Ester cyclase (Actinomycetes): antibody Fv mutation trials

The target was an ester cyclase from Actinomycetes.

Target sequence: MEVLDGLYRRWLFEVWNGDFGVTGQILAPDFTGHWPNLEVRGPAEAADQVRRSHEYFTGVRTSLDVGPVIDGSGGDGMVAAGWSFHGAYRGGIPGATAEPGTPVSFRGQDIFRARDGRFAEYWVVSDVMGMMTALGALG

Starting antibody Fv, HC then LC, each numbered sequentially along its own chain: VH: QVQLQQSGAELVKPGASVKLSCKASGYPGILDASYWVKQRPGQGLEWIGEIIWLIIKTNFNEKFKSKATLTVDKSSSTAYMQLSSLTSEDSAVYYCTRGGPVTYWGQGTLVTVSA VL: DIQMTQSPASLSVSVGETVTITCRASENIHKVLAWYQQKQGKSPQLLVYAADKLKDGVPSRFSGSGSGTQYSLKINSLQSEDFGSYYCQHLYRLPYTFGGGTKLEIK

In silico complex, binder last:
């Protein structure tokens, strides 16, 4: 419980707060991440996916809304959580019409599978379509 | 890192069509668009249009709207541009890109339209 | 359409000199601007995004600056590998037009 809770909080707050190299410490070398319409392999690719949000937004912060809910012990088990993303739009999202500086918030949910003290598999669903709508990118 | 591999050079006759491909390898972003750029010999860069991967939406420079058709194949991570009714004005190198604010560029495909 | 006016069109400079290339937008583009380098016979490559953010792997001798309608790319202590053409592009509103380019010749 305490190990998996610690791993999740490093993911949500350290990696998402811009310390992208932390993925090498908390994710397994054979990590598989399931983003909507995208498969990510290994800690470096996971870091790059998170870093891209910092290319689109400034002032990125995350909050933990639900959980984490943990089923397991030691370094093995499942972690589930609900989160919120906050930032200001920087410009450059394809198709977006919102002005740079527009505040953005959206929610999502994480599921991680942990093995031997590292996250080995990840599923995320987030309200990317709501975010795109708010920025005028769907229209 | 995203790497883009474009299809090979094309030699085509006026009035024909050509379909160019651009395959991404690496780890492209969820919010990516692919856009295409024209460069005639010794000339600058012209933005043709884009296709947004998440929603399969196209946007064009009005100059190219009737000339170019953009599609993607998500399973192969490949973007396509079809150029129709080719004329000598269409002879150029065509670049594909992928990304958002940070873009990655393919190596270019030379299209030569010759009688 | 937002027009991007780039100057100078060409420039001859020596290795070790400092170069500034400018780009003026016909309206405020709110720093949603990229700079590209194109070496002879090669594809363009991104140097700077969001007006002043260096792409990973780009040497620190490159820097971007500006706001509103006026933007600059600066190259400190020019190296022999820096010759080629440079383009700005805005990504603020469709269509995403490029500047006319600057050919940098090193002599």
């Amino acid at each position: 419980m305490e190990v998996l809770d610690g791993l999740y909080r490093r993911w949500l707050f350290e990696v998402w707060n811009g310390d992208f190299g932390v993925t090498g410490q908390i994710l397994a070398p054979d990590f598989t991440g399931h983003w909507p319409n995208l498969e990510v392999r290994g800690p470096a690719e996971a870091a790059d996916q998170v870093r891209r949000s910092h290319e689109y937004f400034t002032g990125v912060r995350t909050s933990l809304d639900v959980g984490p809910v943990i089923d397991g012990s030691g370094g093995d088990g499942m972690v589930a959580a609900g989160w919120s993303f906050h930032g200001a739009y920087r410009g450059g999202i394809p198709g977006a019409t919102a002005e740079p500086g527009t505040p953005v918030s959206f929610r999502g949910q994480d599921i991680f599978r942990a093995r031997d003290g590292r996250f080995a598999e990840y599923w995320v669903v987030s309200d990317v379509m709501g975010m795109m709508t708010a920025l005028g990118a769907l229209g | 890192q995203v790497q883009l591999q474009q299809s090979g050079a094309e030699l085509v006759k006026p009035g024909a069509s050509v379909k160019l491909s651009c395959k991404a390898s690496g780890y492209p972003g969820i919010l990516d668009a692919s856009y295409w750029v024209k460069q005639r010999p010794g000339q600058g860069l012209e933005w043709i249009g884009e296709i947004i991967w998440l929603i399969i939406k196209t946007n064009f420079n009005e100059k190219f709207k009737s000339k170019a058709t953009l599609t993607v194949d998500k399973s192969s991570s490949t973007a396509y541009m079809q150029l129709s009714s080719l004329t000598s004005e269409d002879s150029a190198v065509y670049y594909c890109t992928r990304g958002g604010p940070v873009t990655y560029w393919g190596q270019g495909t030379l299209v030569t339209v010759s009688a | 359409d937002i027009q991007m006016t780039q100057s100078p069109a060409s420039l001859s400079v020596s290795v070790g000199e400092t170069v500034t290339i400018t780009c003026r937008a016909s309206e405020n583009i709110h720093k949603v601007l990229a700079w590209y380098q194109q070496k002879q016979g090669k594809s363009p490559q991104l140097l700077v995004y969001a007006a002043d953010k260096l792409k990973d792997g780009v040497p620190s001798r490159f820097s971007g600056s500006g706001s509103g309608t006026q933007y600059s790319l600066k190259i400190n202590s020019l190296q022999s590998e820096d010759f080629g053409s440079y383009y700005c592009q805005h990504l603020y509103r469709l269509p995403y037009t490029f500047g006319g380019g600057t050919k940098l010749e090193i002599k």

Every structure and every binding outcome on this page was computed; none was measured.

Trial 1 combined two LC mutations, aspartate in place of His30 (CDR-L1) and phenylalanine in place of Arg93 (CDR-L3). The binder with both was expected to bind the target far less avidly than the reference, which at this point was the starting design. LC His30 had packed against target Pro100, and LC Arg93 had formed a salt bridge with target Glu99. With the pair in place, the model could not settle either new side chain reliably. A likely reason is charge: the pair removed a positive partner for Glu99 and added a negative group nearby. The trial could not say which mutation did more harm, and the reference stayed as it was.

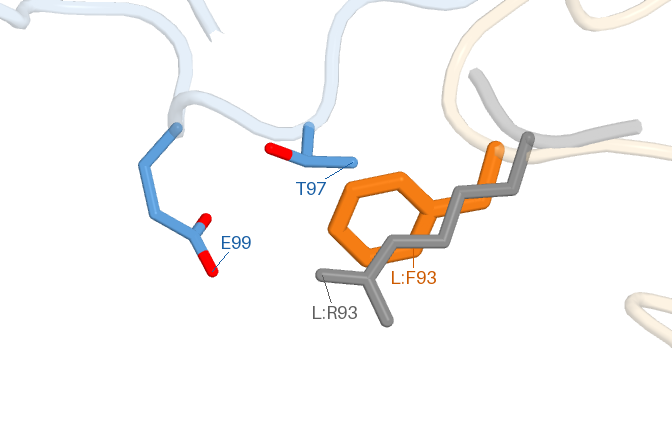
Close-up of LC phenylalanine (orange) in place of Arg93 (gray), with target residues Thr97 and Glu99 in blue. These views use one predicted model apiece and draw its polar contacts as dashes; only those that persist from model to model count as bonds in the text.

Trial 2 was aspartate in place of HC Ile52, in CDR-H2. Binding outlook: likely negative, and by a large margin. Ile52 had packed against target Pro94, a nonpolar contact. No dependable position was predicted for the aspartate, so its new contacts are unknown. The probable problem is that a small, charged side chain is a poor substitute for a greasy one against proline. The mutation was dropped.

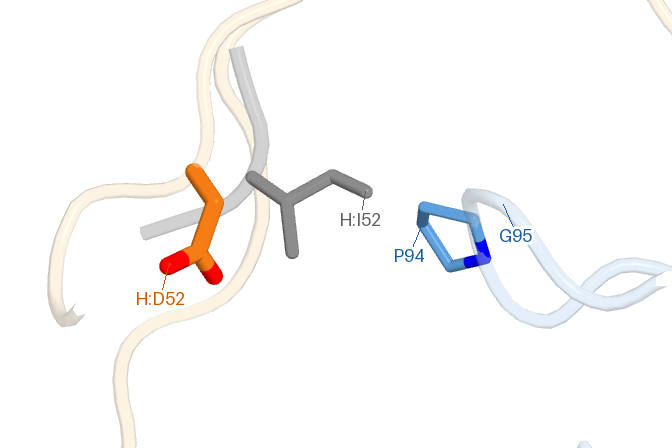
Close-up of HC aspartate in place of Ile52, with the variant laid onto the earlier design's pose and target residues Pro94 and Gly95 drawn.

Trial 3 looked at valine in place of LC Lys53, in CDR-L2. Predicted call: enhances binding. Lys53 had sat close to target Arg90, positive charge facing positive charge. Valine made only slight contact with that arginine, and the neighboring LC Ala50 lost its packing on Arg90 as well. Since contacts were lost rather than gained, the benefit probably came from relieving the repulsion between like charges. This design became the new reference.

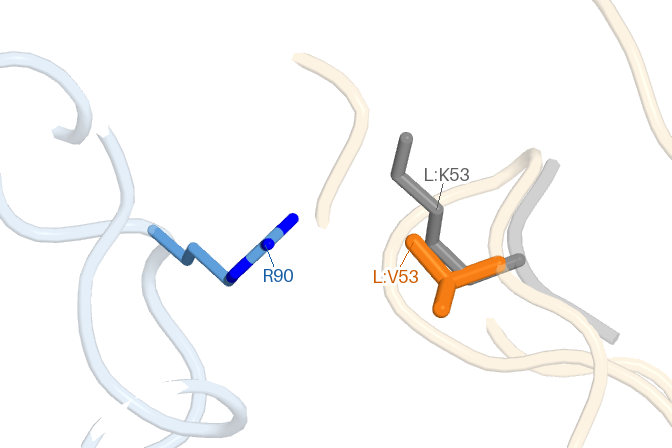
Close-up of LC valine in place of Lys53, with target residue Arg90 drawn.

Trial 4 returned to CDR-H2. Against the reference, methionine in place of HC Ile52 was predicted to leave the binder about as good as before. The methionine kept the packing on target Pro94 and added target Met132. Around it, the HC Leu31 backbone gained a hydrogen bond to target Tyr56, while HC Tyr27 lost one to target Asp48 and HC Pro101 lost its packing on target Gly92. One nonpolar side chain had replaced another, which may be why so little changed. The reference kept its isoleucine.

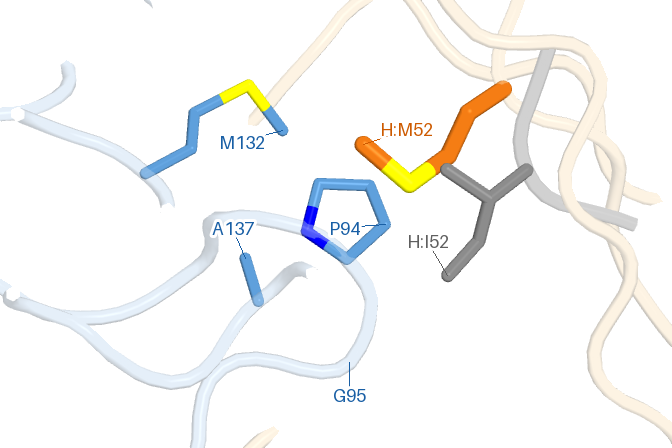
Close-up of HC methionine in place of Ile52, with target residues Pro94, Gly95, Met132 and Ala137 drawn.

Trial 5 tested a different CDR-H2 position. Versus the reference, the variant with phenylalanine in place of HC Leu54 was probably an equally good binder. Leu54 had only grazed target Met129 and Met132; the larger phenylalanine packed against both. That extra contact brought no predicted gain, and the contacts do not explain why. The mutation was not carried forward.

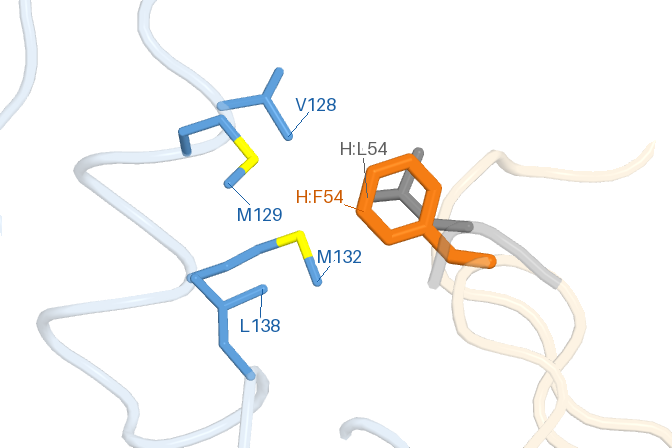
Close-up of HC phenylalanine in place of Leu54, with target residues Val128, Met129, Met132 and Leu138 drawn.

Trial 6 paired two HC mutations. Glutamine in place of Lys57 (CDR-H2) and leucine in place of Gly100 (CDR-H3), when placed together in the reference, were predicted to shift binding to the target unfavorably, and strongly so. Both original residues had touched the target only lightly, Lys57 at Gly139 and Gly100 at Gly92 and Pro94. Neither replacement could be placed with confidence. Leucine is much bulkier than glycine and may have been hard to fit beside the target, but the pair was never split, so this remains a guess. The reference was unchanged.

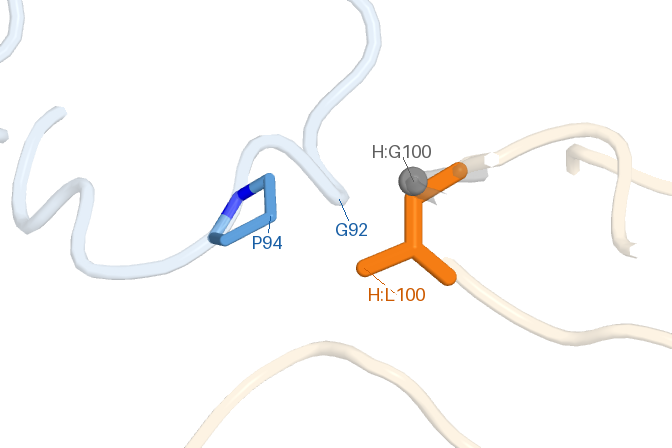
Close-up of HC leucine in place of Gly100, with target residues Gly92 and Pro94 drawn.

Trial 7 came back to HC position 54. The binder with tyrosine in place of Leu54 was expected to bind the target far more avidly than the reference. Where leucine had only skimmed target Met129 and Met132, the tyrosine side chain hydrogen-bonded to the backbone of target Pro94 and packed against Pro94, Met132 and Ala137. HC Ile55 also gained packing on target Gly139, and HC Pro101 on target Ile93, while HC Tyr27 gave up its contacts with target Glu45 and Asp48. Phenylalanine had made no real difference here, so tyrosine's polar hydroxyl probably mattered alongside its ring. This design became the new reference.

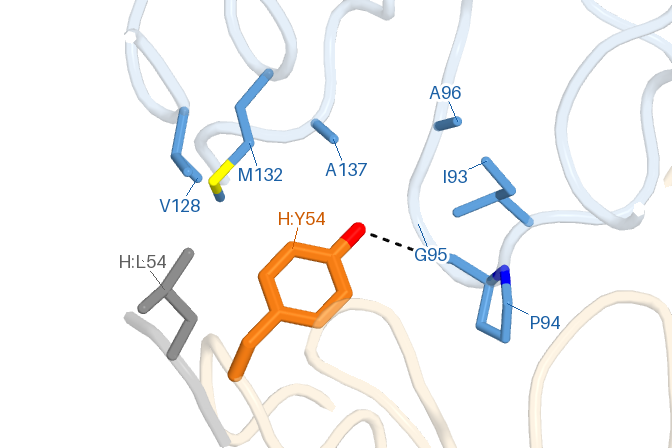
Close-up of HC tyrosine in place of Leu54, with target residues Ile93, Pro94, Gly95, Ala96, Val128, Met132 and Ala137 drawn.

Trial 8 made two neighboring CDR-H3 mutations, threonine in place of HC Gly100 and glutamate in place of HC Pro101. Binding outlook: likely negative, again by a wide margin. Pro101 had packed against target Tyr56, Gly92 and Ile93, while Gly100 lay lightly against Gly92 and Pro94. Neither new side chain had a trustworthy predicted position. A charged glutamate probably suits this largely nonpolar contact poorly, though the added threonine could share the blame. The reference stayed in place.

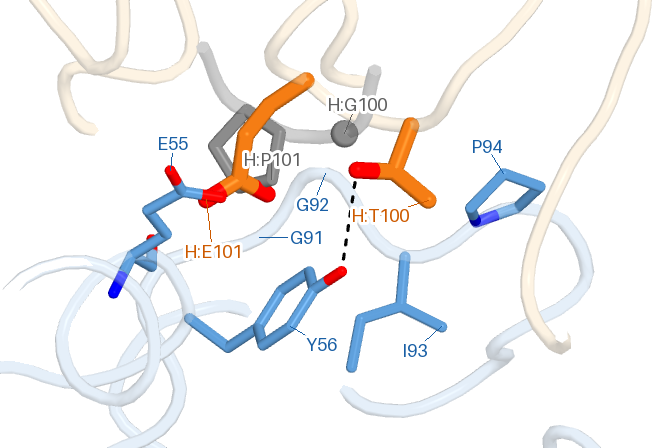
Close-up of HC glutamate in place of Pro101 and threonine in place of Gly100, with target residues Glu55, Tyr56, Gly91, Gly92, Ile93 and Pro94 drawn.

Trial 9 looked at leucine in place of HC Tyr54 together with aspartate in place of LC Tyr92, in CDR-L3. Predicted call: greatly reduces binding. Leucine kept packing on target Met132 but lost the hydrogen bond to the Pro94 backbone and the packing on Pro94 and Ala137. LC Tyr92 had hydrogen-bonded to target Glu99 and packed on Glu99 and Pro100; the aspartate only brushed Pro100. Trial 7 had already linked leucine at HC 54 to much weaker predicted binding. Aspartate near Glu99 may have added repulsion between negative charges, but its share was not isolated. Neither mutation was kept.

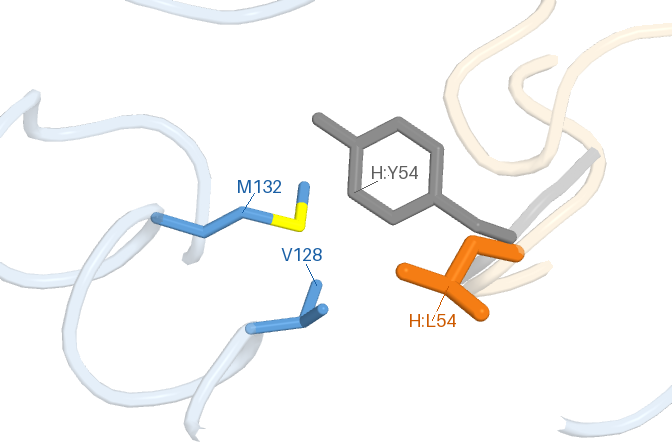
Close-up of HC leucine in place of Tyr54, with the old binder laid onto the new pose and target residues Val128 and Met132 drawn.

Trial 10 again used two HC mutations. Against the reference, aspartate in place of Gly29 (CDR-H1) and aspartate in place of Pro101 (CDR-H3) were together predicted to leave a much poorer binder. Gly29 had been in marginal contact with target Arg52 and Tyr56, and Pro101 had packed on Tyr56, Gly92 and Ile93. The model was unsure where either aspartate would go. Swapping nonpolar proline for a charged residue is a plausible cause, but the effect of the Gly29 mutation cannot be separated from it. The reference was retained.

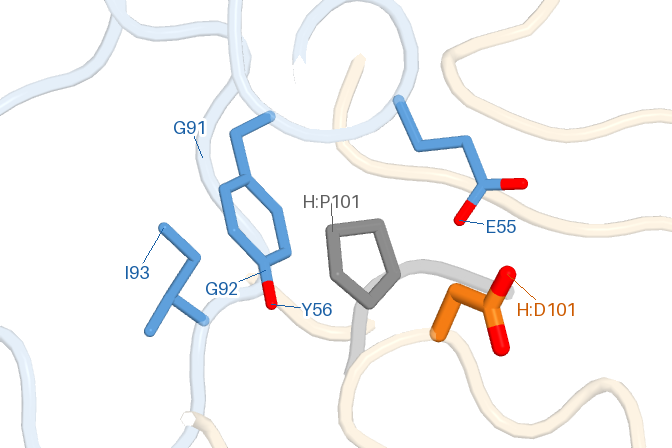
Close-up of HC aspartate in place of Pro101, with the variant laid onto the earlier design's pose and target residues Glu55, Tyr56, Gly91, Gly92 and Ile93 drawn.

Trial 11 changed one CDR-H3 residue. Versus the reference, the variant with valine in place of HC Gly99 was probably a far weaker binder. Glycine and valine alike made only faint contact with target Pro94. The differences lay elsewhere: HC Ile55 lost target Gly139, HC Pro101 exchanged Ile93 for Glu55, and LC Asp56 lost a salt bridge with target Arg51. Valine's extra bulk may have disturbed the loop, but the contacts do not establish that. Glycine stayed.

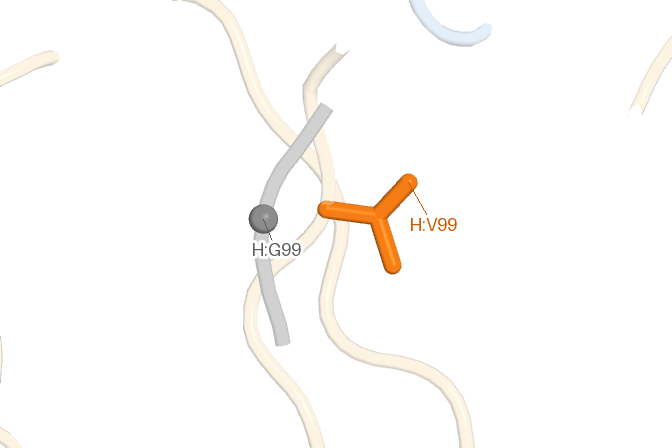
Close-up of HC valine in place of Gly99, with no target residue close enough to be drawn.

Trial 12 paired one mutation from each chain. Lysine in place of HC Thr103 (CDR-H3) and lysine in place of LC His30 (CDR-L1), when placed together in the reference, were predicted to shift binding to the target favorably. LC Lys30 kept histidine's packing on target Pro100 and added a salt bridge with target Glu99. HC Thr103 had no steady contact with the target, and its lysine barely reached Pro94. The new charge pairing at Glu99 is the likelier source of the gain, although the two mutations were not tested apart. Both went into the new reference.

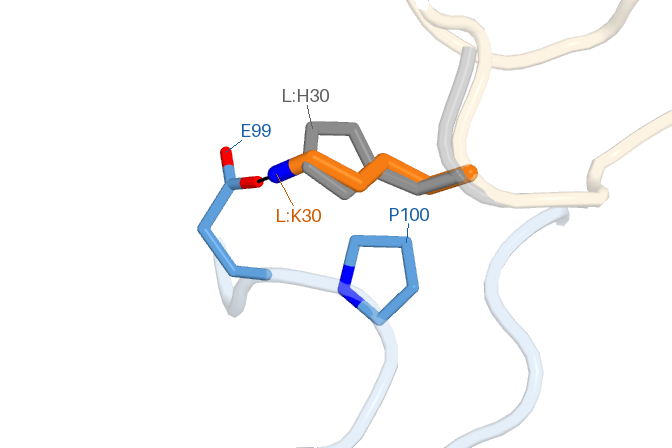
Close-up of LC lysine in place of His30, with target residues Glu99 and Pro100 drawn.

Trial 13 moved to a framework residue that touches the target. The binder with aspartate in place of LC Tyr49 was expected to bind the target far less avidly than the reference. Tyr49 had packed on target Glu55. Aspartate gave up that packing and formed a salt bridge with target Arg90 instead. HC Tyr54 also lost its packing on Pro94, and HC Pro101 lost Ile93 while gaining Glu55. The new salt bridge evidently did not compensate, perhaps because aspartate lacks tyrosine's broad aromatic surface and brings a negative charge near Glu55. Tyrosine was kept.

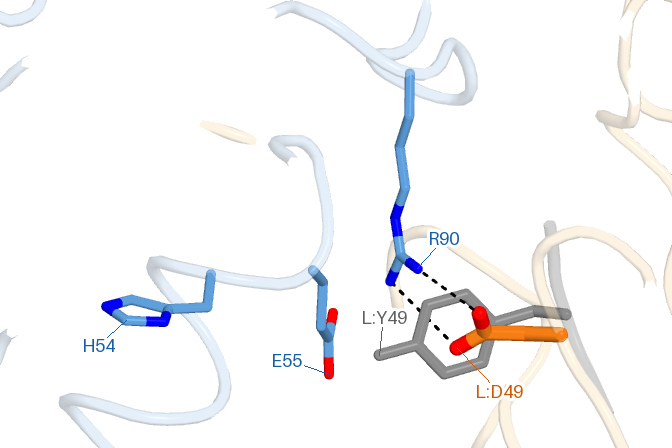
Close-up of LC aspartate in place of Tyr49, with target residues His54, Glu55 and Arg90 drawn.

Trial 14 was asparagine in place of HC Tyr104, in CDR-H3. Binding outlook: likely negative. Tyr104 had made only a glancing contact with target Arg52, and asparagine made no lasting one. The HC Tyr27 backbone lost its hydrogen bond to Arg52, and HC Tyr54 exchanged its packing on Pro94 and Ala137 for Leu138. The smaller side chain may have supported its surroundings less well. The reference did not change.

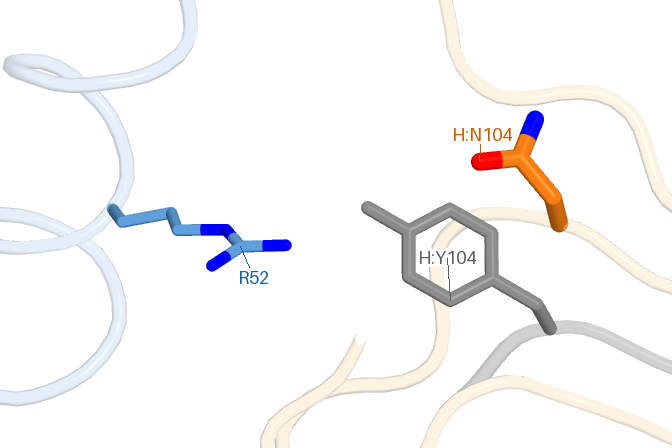
Close-up of HC asparagine in place of Tyr104, with target residue Arg52 drawn.

Trial 15 looked at leucine in place of LC Tyr49. Predicted call: reduces binding. Leucine still packed on target Glu55, but the HC Tyr27 backbone lost its hydrogen bond to Arg52, and HC Pro101 lost its packing on Tyr56 and Ile93. New packing by HC Tyr27, Ile30 and Tyr54 on target Asn37, Val128 and Leu138 did not make up for this. Leucine lacks both the aromatic ring and the hydroxyl of tyrosine, which may be why it fell short. Tyrosine remained.

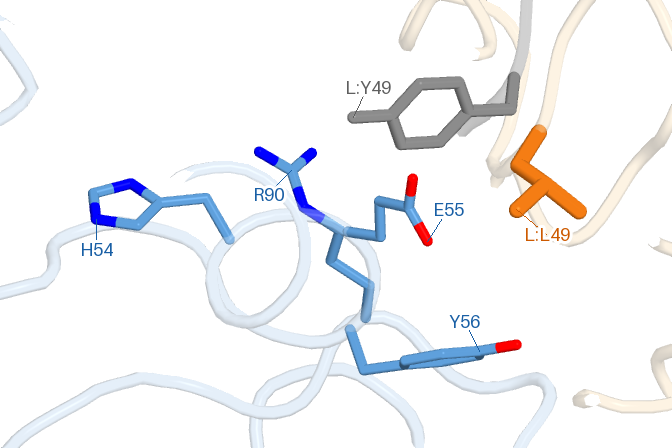
Close-up of LC leucine in place of Tyr49, with target residues His54, Glu55, Tyr56 and Arg90 drawn.

Trial 16 addressed CDR-H3 once more. Against the reference, asparagine in place of HC Val102 was predicted to leave a poorer binder. Valine had packed on target Glu55; asparagine made no stable contact. HC Lys103 now formed a salt bridge with Glu55 but also sat near the like-charged Arg52. HC Pro101 lost Tyr56 and Ile93, and LC Ala50 lost Arg90. The loss of nonpolar packing probably outweighed the new salt bridge. The mutation was rejected.

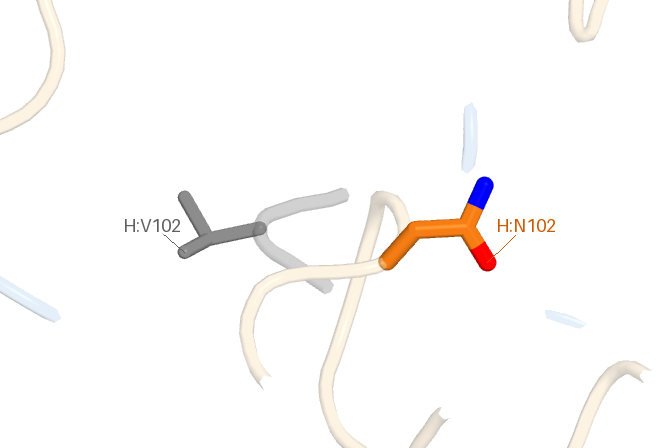
Close-up of HC asparagine in place of Val102, with the old binder laid onto the new pose and no target residue close enough to be drawn.

The best design overall was therefore the one from trial 12, predicted to bind far better than the start. It carried tyrosine at HC 54, lysine at HC 103, lysine at LC 30 and valine at LC 53.

Final design, HC then LC: VH: QVQLQQSGAELVKPGASVKLSCKASGYPGILDASYWVKQRPGQGLEWIGEIIWYIIKTNFNEKFKSKATLTVDKSSSTAYMQLSSLTSEDSAVYYCTRGGPVKYWGQGTLVTVSA VL: DIQMTQSPASLSVSVGETVTITCRASENIKKVLAWYQQKQGKSPQLLVYAADVLKDGVPSRFSGSGSGTQYSLKINSLQSEDFGSYYCQHLYRLPYTFGGGTKLEIK

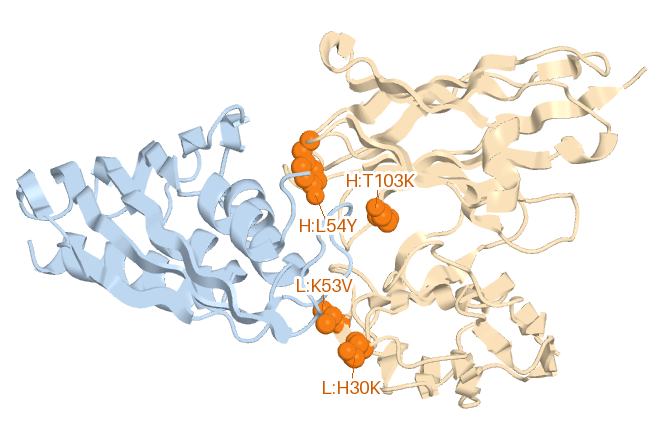
The whole final complex, with the target in pale blue, the binder in pale orange and the side chains that differ from the start as orange spheres.

The predictions favor a binder that meets this target with a mostly nonpolar and aromatic HC surface and a few well-placed charges on the LC. HC 54 is the clearest case: tyrosine, which can both pack and hydrogen-bond near target Pro94, was favored over leucine and phenylalanine. HC 52 wants a nonpolar side chain, with isoleucine and methionine about equal and aspartate much worse. HC Val102 and Tyr104 are best kept over asparagine, and LC Tyr49 over leucine or aspartate.

At target Glu99, a positive side chain from LC 30 looks helpful, and LC Tyr92 is worth keeping, though both lessons come from paired mutations. Near target Arg90, valine at LC 53 was preferred to lysine, which fits avoiding like charges. In CDR-H3, Gly99 should stay small; keeping Gly100 and Pro101 is also favored, with less certainty because their mutations were always combined with others. Above all, the predictions advise against adding acidic residues at the positions tried here: every trial that did so came out far worse, although only those at HC 52 and LC 49 tested the acidic residue alone.